The target is the bacillithiol system redox-active protein YtxJ from an Acidobacteriaceae bacterium, or possibly one domain of it.

Target sequence: MFRWGRTEAQNVPELTTVQDYEALLSRDLAIVFKHSPACVGSWLAHATVSQFLKSQPETAVYLVCVRRHRDLSRHIADHTGVQHASPQVLVFRKGQVVKTASHDQITPELLASVRESV

Starting nanobody, numbered sequentially along the chain: QVQLQESGGGLVQAGGSLRLSCAASGGTSSIVIMAWFRQAPGKAREFAAGIVWDGDYTDYEDSVKGRFTISRDNAKNTMYLQMNSLKPEDTAVYYCAAMVYTKSSSPYDPKDYLYWGKGTQVTVSS

Predicted structure:
């Protein structure tokens, strides 16, 4: 089947398990986006992340719904030592958190900067 | 000041479709969220669908998911609601609303929306 909508991916793929989260950490660059649909700040952050993914579709970007998968959200906070927030972006390079942003700090400029070398 | 004008309401048989439009004018650069609310006779005004005005995010009330589609045309400053597979329980006055203030805001609460249209009647006959 021919996939015309692939380059217009509008949804951020979801992480649902600790195992899939841990597998993601072997990547050279990965972004985890914590999201709660019940607040305007998360809506705005999601819109920003979705636009980034459209422009950079090869980047590994995954969403965690903090309401549906609270255990995974807590695991990520415990594992990284980054205080939980929603909305929140965590940028990983080879399994290490190199950048975080929460709430209104999740900007197009911040996301564009994740492609830079160390 | 933002001004909102709905159009596209009317009478339709169950199973039918309607497309609502909401034209926004005035200080539209301040809009962060636009939404459709609906009010059935004798009921409170309820969130139906919402869209981040400058971005790729939408959300829907559960009873309309899969049947209603919210969209926008930024060049025309217009929001749309495509309503398919309409049911008699969709009968309501539909209001376009705009949010310009996001601090401590809920997208589902009508009190967090500063600007409102006059509403357009949708009537779905059985």
């Amino acid at each position: 089947m021919f996939r015309w909508g692939r380059t217009e991916a509008q949804n951020v793929p979801e992480l649902t398990t600790v195992q899939d989260y841990e597998a993601l950490l072997s990547r050279d660059l990965a972004i985890v986006f914590k999201h709660s649909p019940a607040c305007v700040g998360s809506w705005l952050a999601h819109a920003t992340v979705s636009q980034f993914l459209k422009s950079q579709p090869e980047t590994a970007v995954y969403l965690v719904c903090v309401r549906r998968h609270r255990d995974l959200s807590r695991h990520i906070a415990d594992h990284t030592g980054v205080q939980h927030a929603s909305p929140q972006v965590l940028v990983f390079r080879k399994g290490q958190v190199v950048k975080t942003a929460s709430h209104d700090q999740i900007t197009p400029e911040l996301l564009a900067s994740v492609r830079e070398s160390v | 000041q933002v001004q909102l004008q709905e159009s596209g309401g009317g009478l339709v048989q169950a199973g039918g479709s309607l497309r609502l439009s909401c034209a926004a004018s005035g200080g539209t650069s301040s809009i962060v969220i636009m939404a459709w609310f609906r009010q059935a006779p004798g009921k409170a005004r309820e969130f139906a669908a919402g869209i981040v005005w400058d971005g790729d995010y939408t959300d829907y009330e559960d009873s309309v998911k899969g049947r209603f589609t919210i969209s926008r045309d930024n060049a025309k400053n217009t929001m749309y609601l495509q309503m398919n597979s309409l049911k008699p329980e969709d009968t309501a006055v539909y209001y376009c609303a705009a949010m310009v203030y996001t601090k401590s805001s809920s997208p589902y609460d009508p009190k967090d929306y500063l600007y409102w249209g006059k509403g357009t009647q949708v009537t779905v006959s059985s």

All structures here were computer-generated, and the effects on binding were predicted from them rather than measured.

## Mutant 1: D59H

The nanobody's D59, in CDR2, rested against W43 on a target helix. Relative to the starting design, D59H was predicted to strengthen the interaction, and this mutant became the baseline, the best design so far.

H59 still lay against W43, and the nanobody's D56 picked up a contact with target A9. A largely neutral ring probably suits the face of a tryptophan better than a carboxylate, which prefers to stay in water.

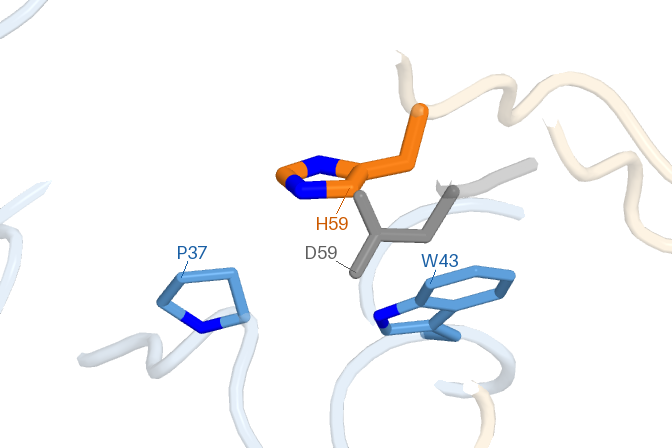
D59H near target P37 and W43, with the old side chain in gray, the new one in orange and target residues in blue. In every panel, a dashed line is a polar contact in that particular model; the text counts only contacts that most of the models share.

## Mutant 2: I33M and Y57N

In CDR1, I33 sat against target V40 and W43, while Y57 in CDR2 touched target H35, W43, H46 and A47. Together, I33M and Y57N sharply weakened predicted affinity, and neither was kept.

The complex could not be modelled reliably. Asparagine offers little of tyrosine's broad surface, and methionine is floppier than isoleucine, so either mutation might have spoiled the fit around W43.

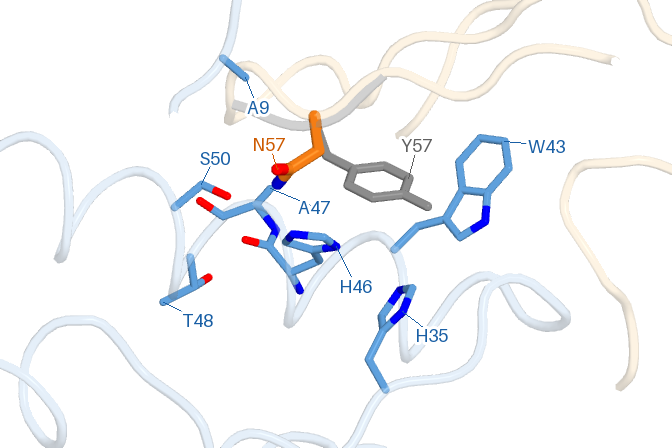
Y57N overlaid on the baseline pose, with target H35, W43, H46 and A47.

## Mutant 3: M99V and S106R

Both positions are in CDR3, where M99 leaned on target V40 and S106 only grazed it. M99V and S106R seemed highly unfavorable to predicted binding and were dropped.

No dependable binding arrangement emerged. A bulky, charged arginine may fit poorly in the serine's place, but the effect could not be separated from that of the valine.

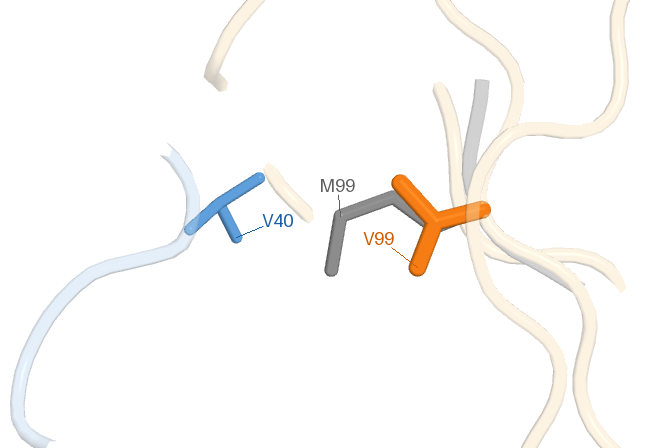
M99V overlaid on the baseline pose, beside target V40.

## Mutant 4: D56P

In the baseline, D56 of CDR2 touched target A9 and S50 and made a backbone hydrogen bond to S50. The D56P variant was expected to bind far less strongly, so the baseline stood.

Its position on the target was uncertain. Proline removes both the charge and the backbone NH, and it stiffens a loop, but there were no trustworthy contacts to show whether any of that was responsible.

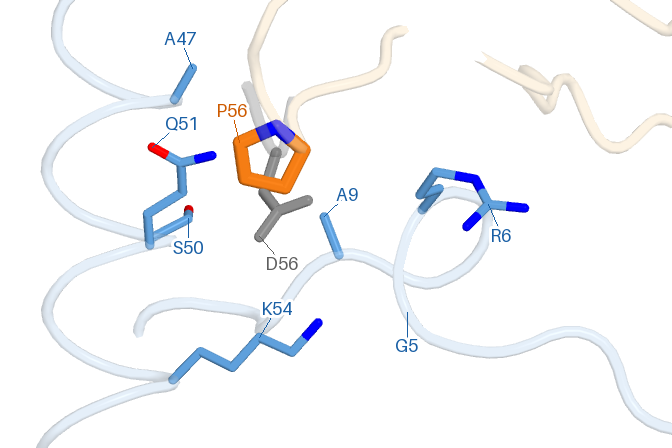
D56P overlaid on the baseline pose, near target A9, A47, S50, Q51 and K54.

## Mutant 5: H59Q

This mutation returned to CDR2's H59, which lay against target W43. Engineered into the baseline, H59Q roughly preserved predicted binding, and the histidine stayed.

Glutamine made the same contact with W43. That suggests a ring was not essential here, and that the earlier gain came from losing aspartate's charge or from having a longer side chain.

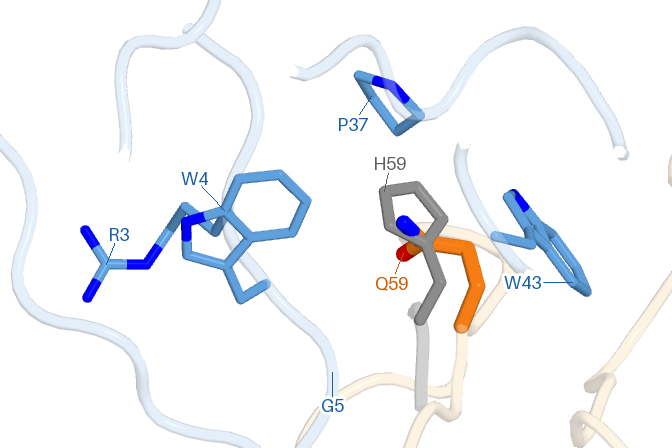
H59Q with target P37 and W43 nearby.

## Mutant 6: D56P and D112N

D56 was the CDR2 residue touching target A9 and S50, whereas D112 in CDR3 had no consistent contact with the target. Relative to the baseline, D56P with D112N made the modelled interaction stronger, and both were carried forward.

P56 settled against A47, S50 and Q51 on the target helix. Elsewhere, the nanobody's V32 reached target L44, and its S105 formed a backbone-to-backbone hydrogen bond with target V40. N112 remained out of contact.

Since D56P alone had fared so badly, D112N evidently made the difference in this pairing, though the contacts do not explain how. It may have acted through loop shape or overall charge, and it was never tested alone.

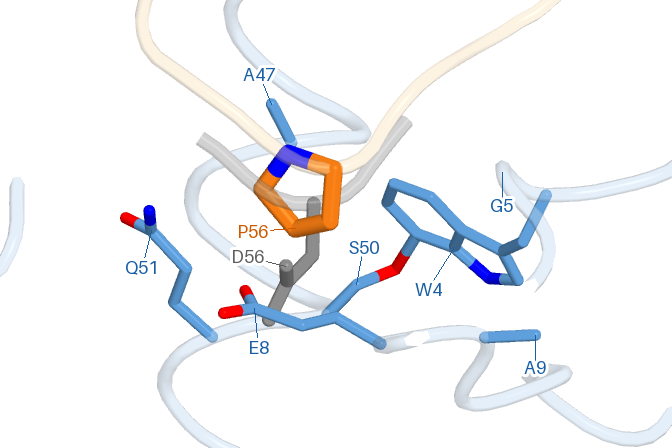
D56P beside target A47, S50 and Q51.

## Mutant 7: Y57L

Y57 in CDR2 spanned H35 on a target strand and W43, H46 and A47 on the helix. Y57L greatly weakened predicted affinity and was set aside.

The mutant had no well-defined placement on the target. Because leucine is also hydrophobic, greasiness alone appeared insufficient. Tyrosine's long, flat ring probably fits among the target's tryptophan and histidines in a way a branched side chain cannot.

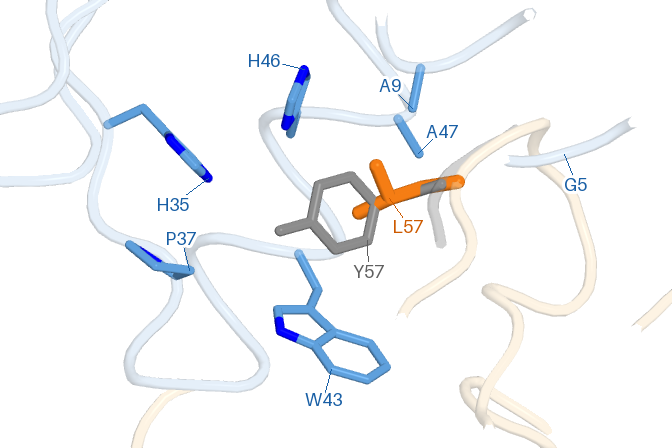
Y57L among target H35, W43, H46 and A47.

## Mutant 8: S106T and P107D

In CDR3, S106 brushed target A38, and P107 nestled against target C39, V40 and W43. S106T with P107D appeared very unfavorable to binding in the predictions, and the baseline was unchanged.

No reliable complex was found. Aspartate would put a charge against a mostly nonpolar patch and remove proline's rigidity, although the added branch of threonine could also have disturbed the loop.

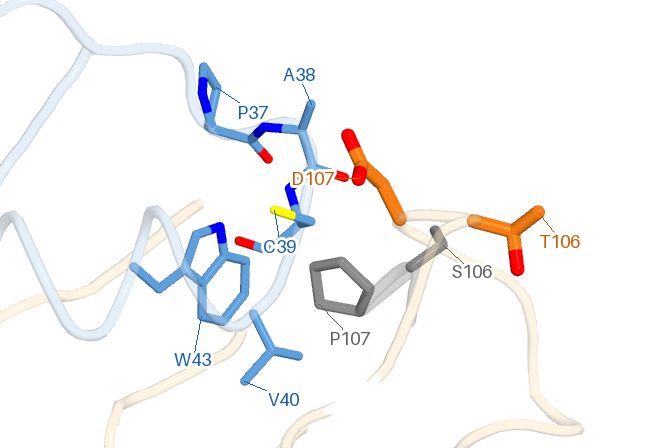
P107D and S106T overlaid on the baseline pose, near target A38, C39, V40 and W43.

## Mutant 9: P56G and Y108R

P56 in CDR2 rested on target A47, S50 and Q51. Y108 in CDR3 lay against target P37 and W43 and hydrogen-bonded to the backbone of P37. The variant with P56G and Y108R was predicted to bind less strongly and was not kept.

The nanobody shifted, and neither new residue held a lasting contact. Glycine has no side chain to lay on the helix, and flexible arginine is a poor copy of an aromatic ring, so both losses may have contributed.

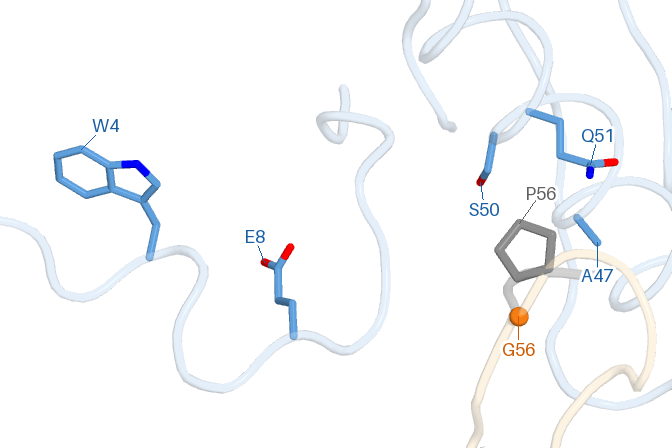
P56G near target A47, S50 and Q51.

## Mutant 10: Y57P

Here proline replaced the CDR2 tyrosine that covered target H35, W43, H46 and A47. Introduced into the baseline, Y57P loosened predicted binding drastically and was discarded.

As with leucine, the model could not settle on a complex. Proline likely lacks the reach of the aromatic ring, and a second proline directly after P56 might also distort CDR2.

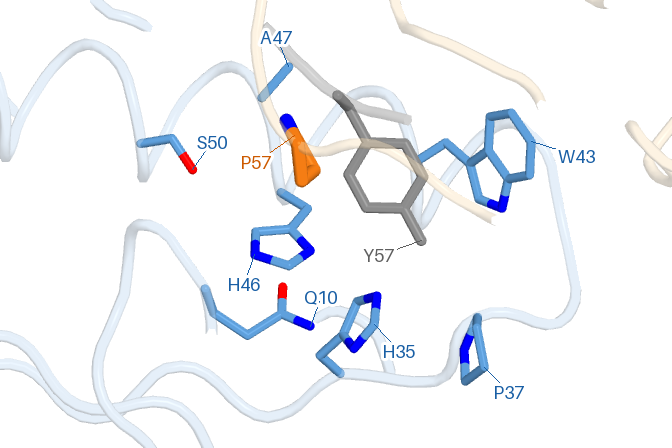
Y57P with target H35, W43, H46 and A47.

## Mutant 11: H59D

By now, H59 in CDR2 touched target P37 as well as W43. Relative to the baseline, reverting it with H59D made the computed interaction weaker, so histidine was retained.

D59 still met W43 but lost P37. The nanobody's Y57 gained a hydrogen bond to target H35 and its P107 reached target A38, yet these did not compensate. With histidine and glutamine performing alike, this spot seemed to prefer a neutral side chain longer than aspartate.

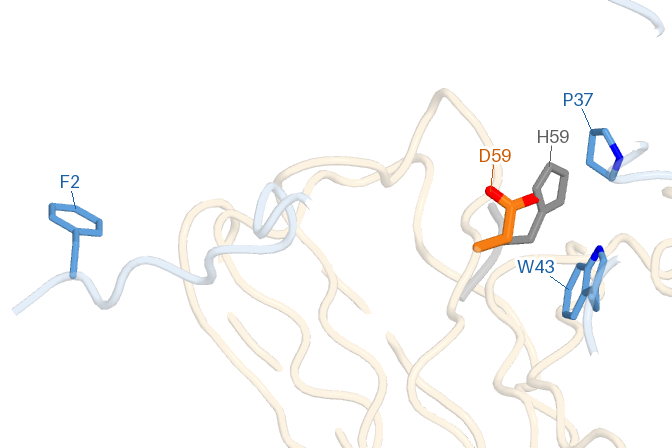
H59D beside target P37 and W43.

## Mutant 12: Y57L and Y108E

Two tyrosines flanked target W43: Y57 in CDR2, which also touched H35, H46 and A47, and Y108 in CDR3, which also engaged P37. Y57L with Y108E severely weakened predicted affinity, and both tyrosines stayed.

The modelled complex was unreliable. Y57L had done as much on its own, so this mutant revealed little about glutamate at position 108.

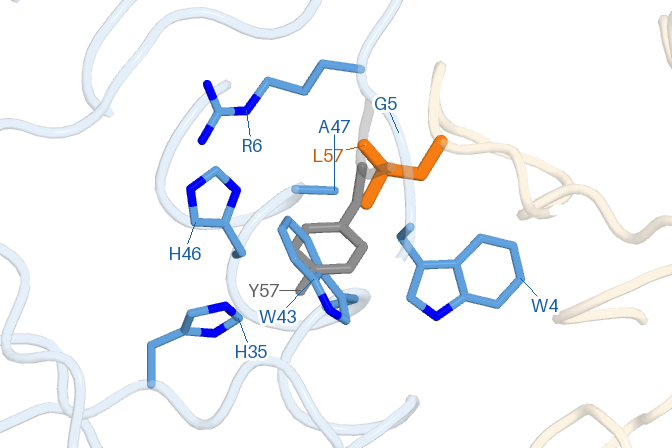
Y57L near target H35, W43, H46 and A47.

## Mutant 13: S104F and Y108M

In CDR3, S104 made only glancing contact with target C39, while Y108 sat against target P37 and W43 and hydrogen-bonded to P37's backbone. S104F with Y108M looked unfavorable to predicted binding and was not adopted.

F104 found no stable partner, and M108 merely skimmed target P37 and A38. Methionine supplied neither the hydrogen bond nor the W43 contact, a plausible cause, though the phenylalanine may have had its own cost.

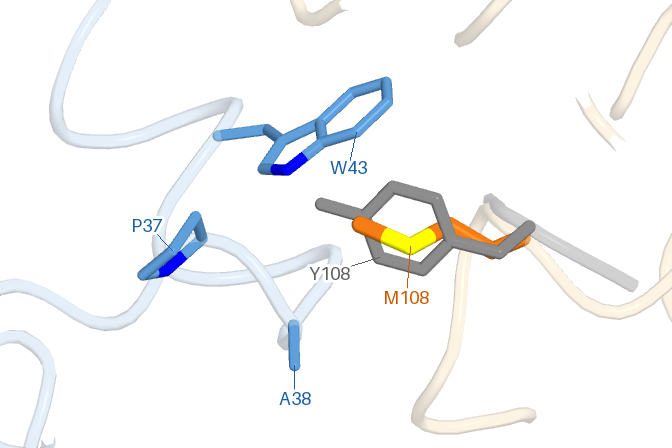
Y108M with target P37, A38 and W43.

## Mutant 14: S106G

S106 in CDR3 had just a marginal contact with target A38. The S106G variant was predicted to bind much less strongly and was dropped.

It yielded no credible bound structure, and so small a lost contact does not explain that. Serine may help shape the loop that presents P107 and Y108, which glycine would make more flexible. The mutants carrying arginine or threonine here fit that idea, although each had a second mutation.

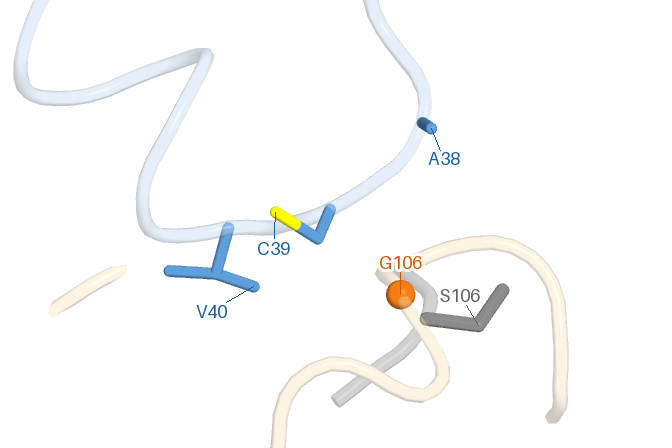
S106G overlaid on the baseline pose, near target A38, C39 and V40.

## Mutant 15: Y108H

This mutation put a smaller ring in place of CDR3's Y108, which touched target P37 and W43 and hydrogen-bonded to the P37 backbone. Built into the baseline, Y108H loosened modelled binding, so tyrosine remained.

H108 kept the hydrogen bond but lost the packing against both residues. The nanobody shifted, and its P107 gained a contact with target A38. The hydrogen bond alone was apparently not enough, and like arginine and methionine, histidine failed to engage W43.

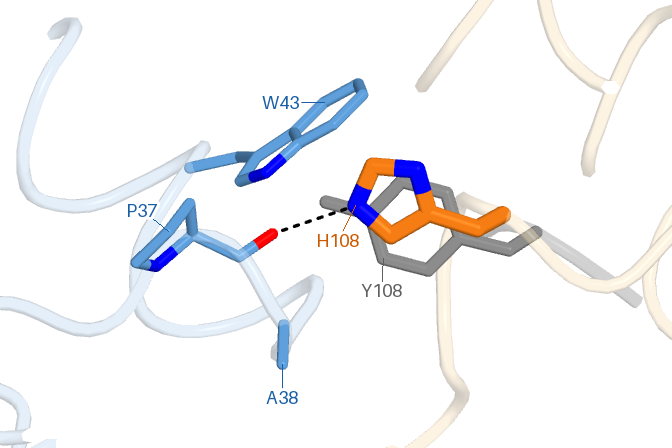
Y108H beside target P37, A38 and W43.

## Mutant 16: D54N and M99N

D54 in CDR2 had no persistent contact with the target, and M99 in CDR3 leaned on target V40. Relative to the baseline, D54N with M99N made the predicted interaction stronger, and this mutant became the new baseline.

Neither asparagine held a contact, but the nanobody repositioned. Its V100 now rested on target V40, and its K103 formed a backbone-to-backbone hydrogen bond with V40 and lay along target L44. Meanwhile, Y57 lost touch with target H35.

The gain was probably indirect. Removing methionine may have let CDR3 settle differently against the start of the helix, or removing another negative charge may have helped, but neither mutation was tested alone.

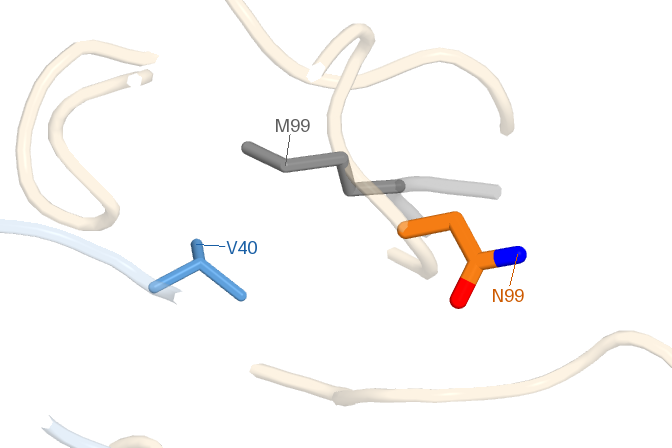
M99N near target V40.

## Mutant 17: S104D

The nanobody's S104, in CDR3, was only lightly in touch with target C39. S104D left predicted affinity about as it was and was not carried forward.

The aspartate grazed C39 just as serine had. This side chain probably faces mostly toward water, where a charge costs little and adds little.

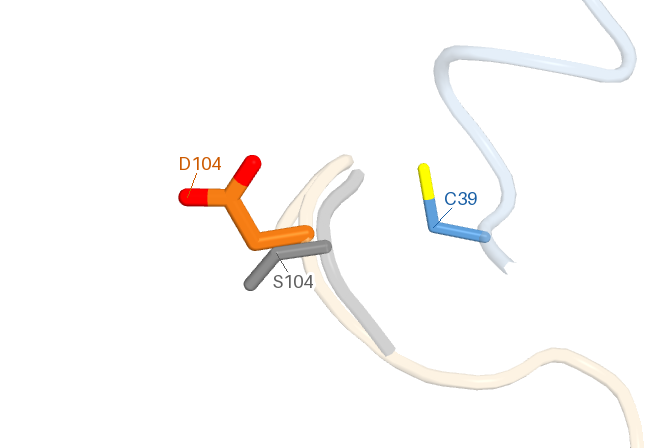
S104D beside target C39.

## Mutant 18: H59D and K103G

H59 in CDR2 touched target P37 and W43. K103 in CDR3 made backbone-to-backbone hydrogen bonds with target V40 and G41, lay along L44 and formed a salt bridge with the target's D104. H59D with K103G seemed strongly unfavorable to predicted binding, and the baseline held.

The complex could not be placed with any certainty. H59D alone had done less damage in an earlier baseline, which suggests that K103G added to the loss. Glycine would give up the salt bridge and the L44 contact, and might loosen the hydrogen-bonded backbone.

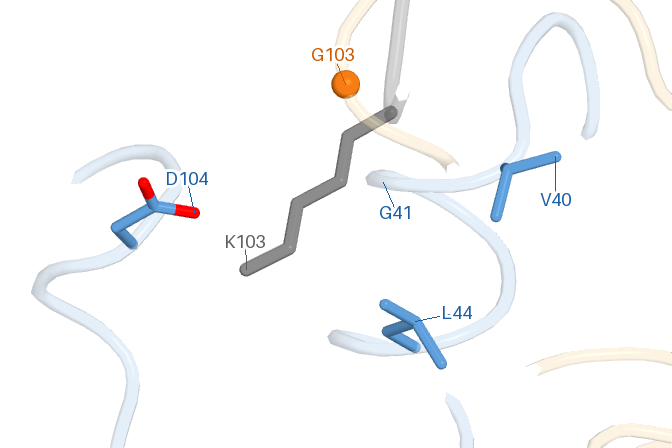
K103G overlaid on the baseline pose, with target V40, G41, L44 and D104.

## The resulting design

The best design overall was mutant 16, carrying D54N, D56P, H59 in place of D59, M99N and D112N. It was predicted to bind far better than the starting nanobody, with a confidently modelled interface.

Final sequence: QVQLQESGGGLVQAGGSLRLSCAASGGTSSIVIMAWFRQAPGKAREFAAGIVWNGPYTHYEDSVKGRFTISRDNAKNTMYLQMNSLKPEDTAVYYCAANVYTKSSSPYDPKNYLYWGKGTQVTVSS

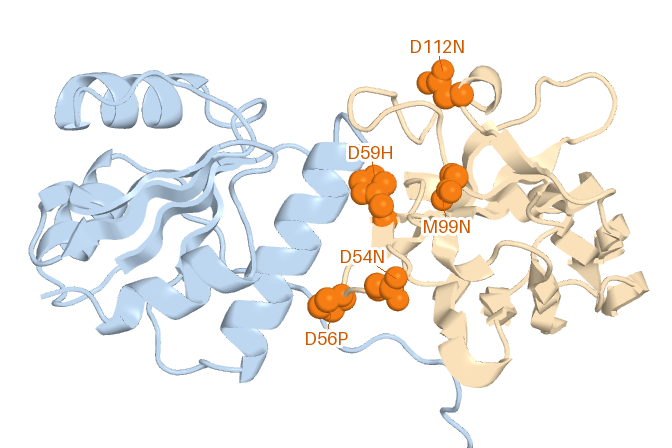
The whole final complex, with the target in pale blue, the nanobody in pale orange and the side chains that differ from the start as orange spheres.

## What the target wants from a binder

The predictions favor a binder that surrounds the target's W43 with rings and nonpolar side chains. In the final design, the nanobody's I33, F47, V52, Y57, H59, P107 and Y108 all touched it. Tyrosine was preferred at both 57 and 108, where it also hydrogen-bonded to target W43 and the P37 backbone. Position 59 did best with histidine or glutamine.

Along the rest of the helix, the models favor nonpolar cover, with the nanobody's V100 and P107 on target V40 and its V32 on L44. P56 fitted against target A47, S50, Q51 and K54, but was favorable only in the company of D112N. CDR3 met the start of the helix through the backbones of K103 and S105, with the lysine also reaching the target's D104.

The predictions argue against replacing either tyrosine, putting aspartate at 59, or disturbing S106 and, on less direct evidence, P107 and K103. Every improvement removed at least one aspartate, though adding one at binder position 104 was tolerated, so the models seem to favor fewer acidic residues at particular sites rather than everywhere.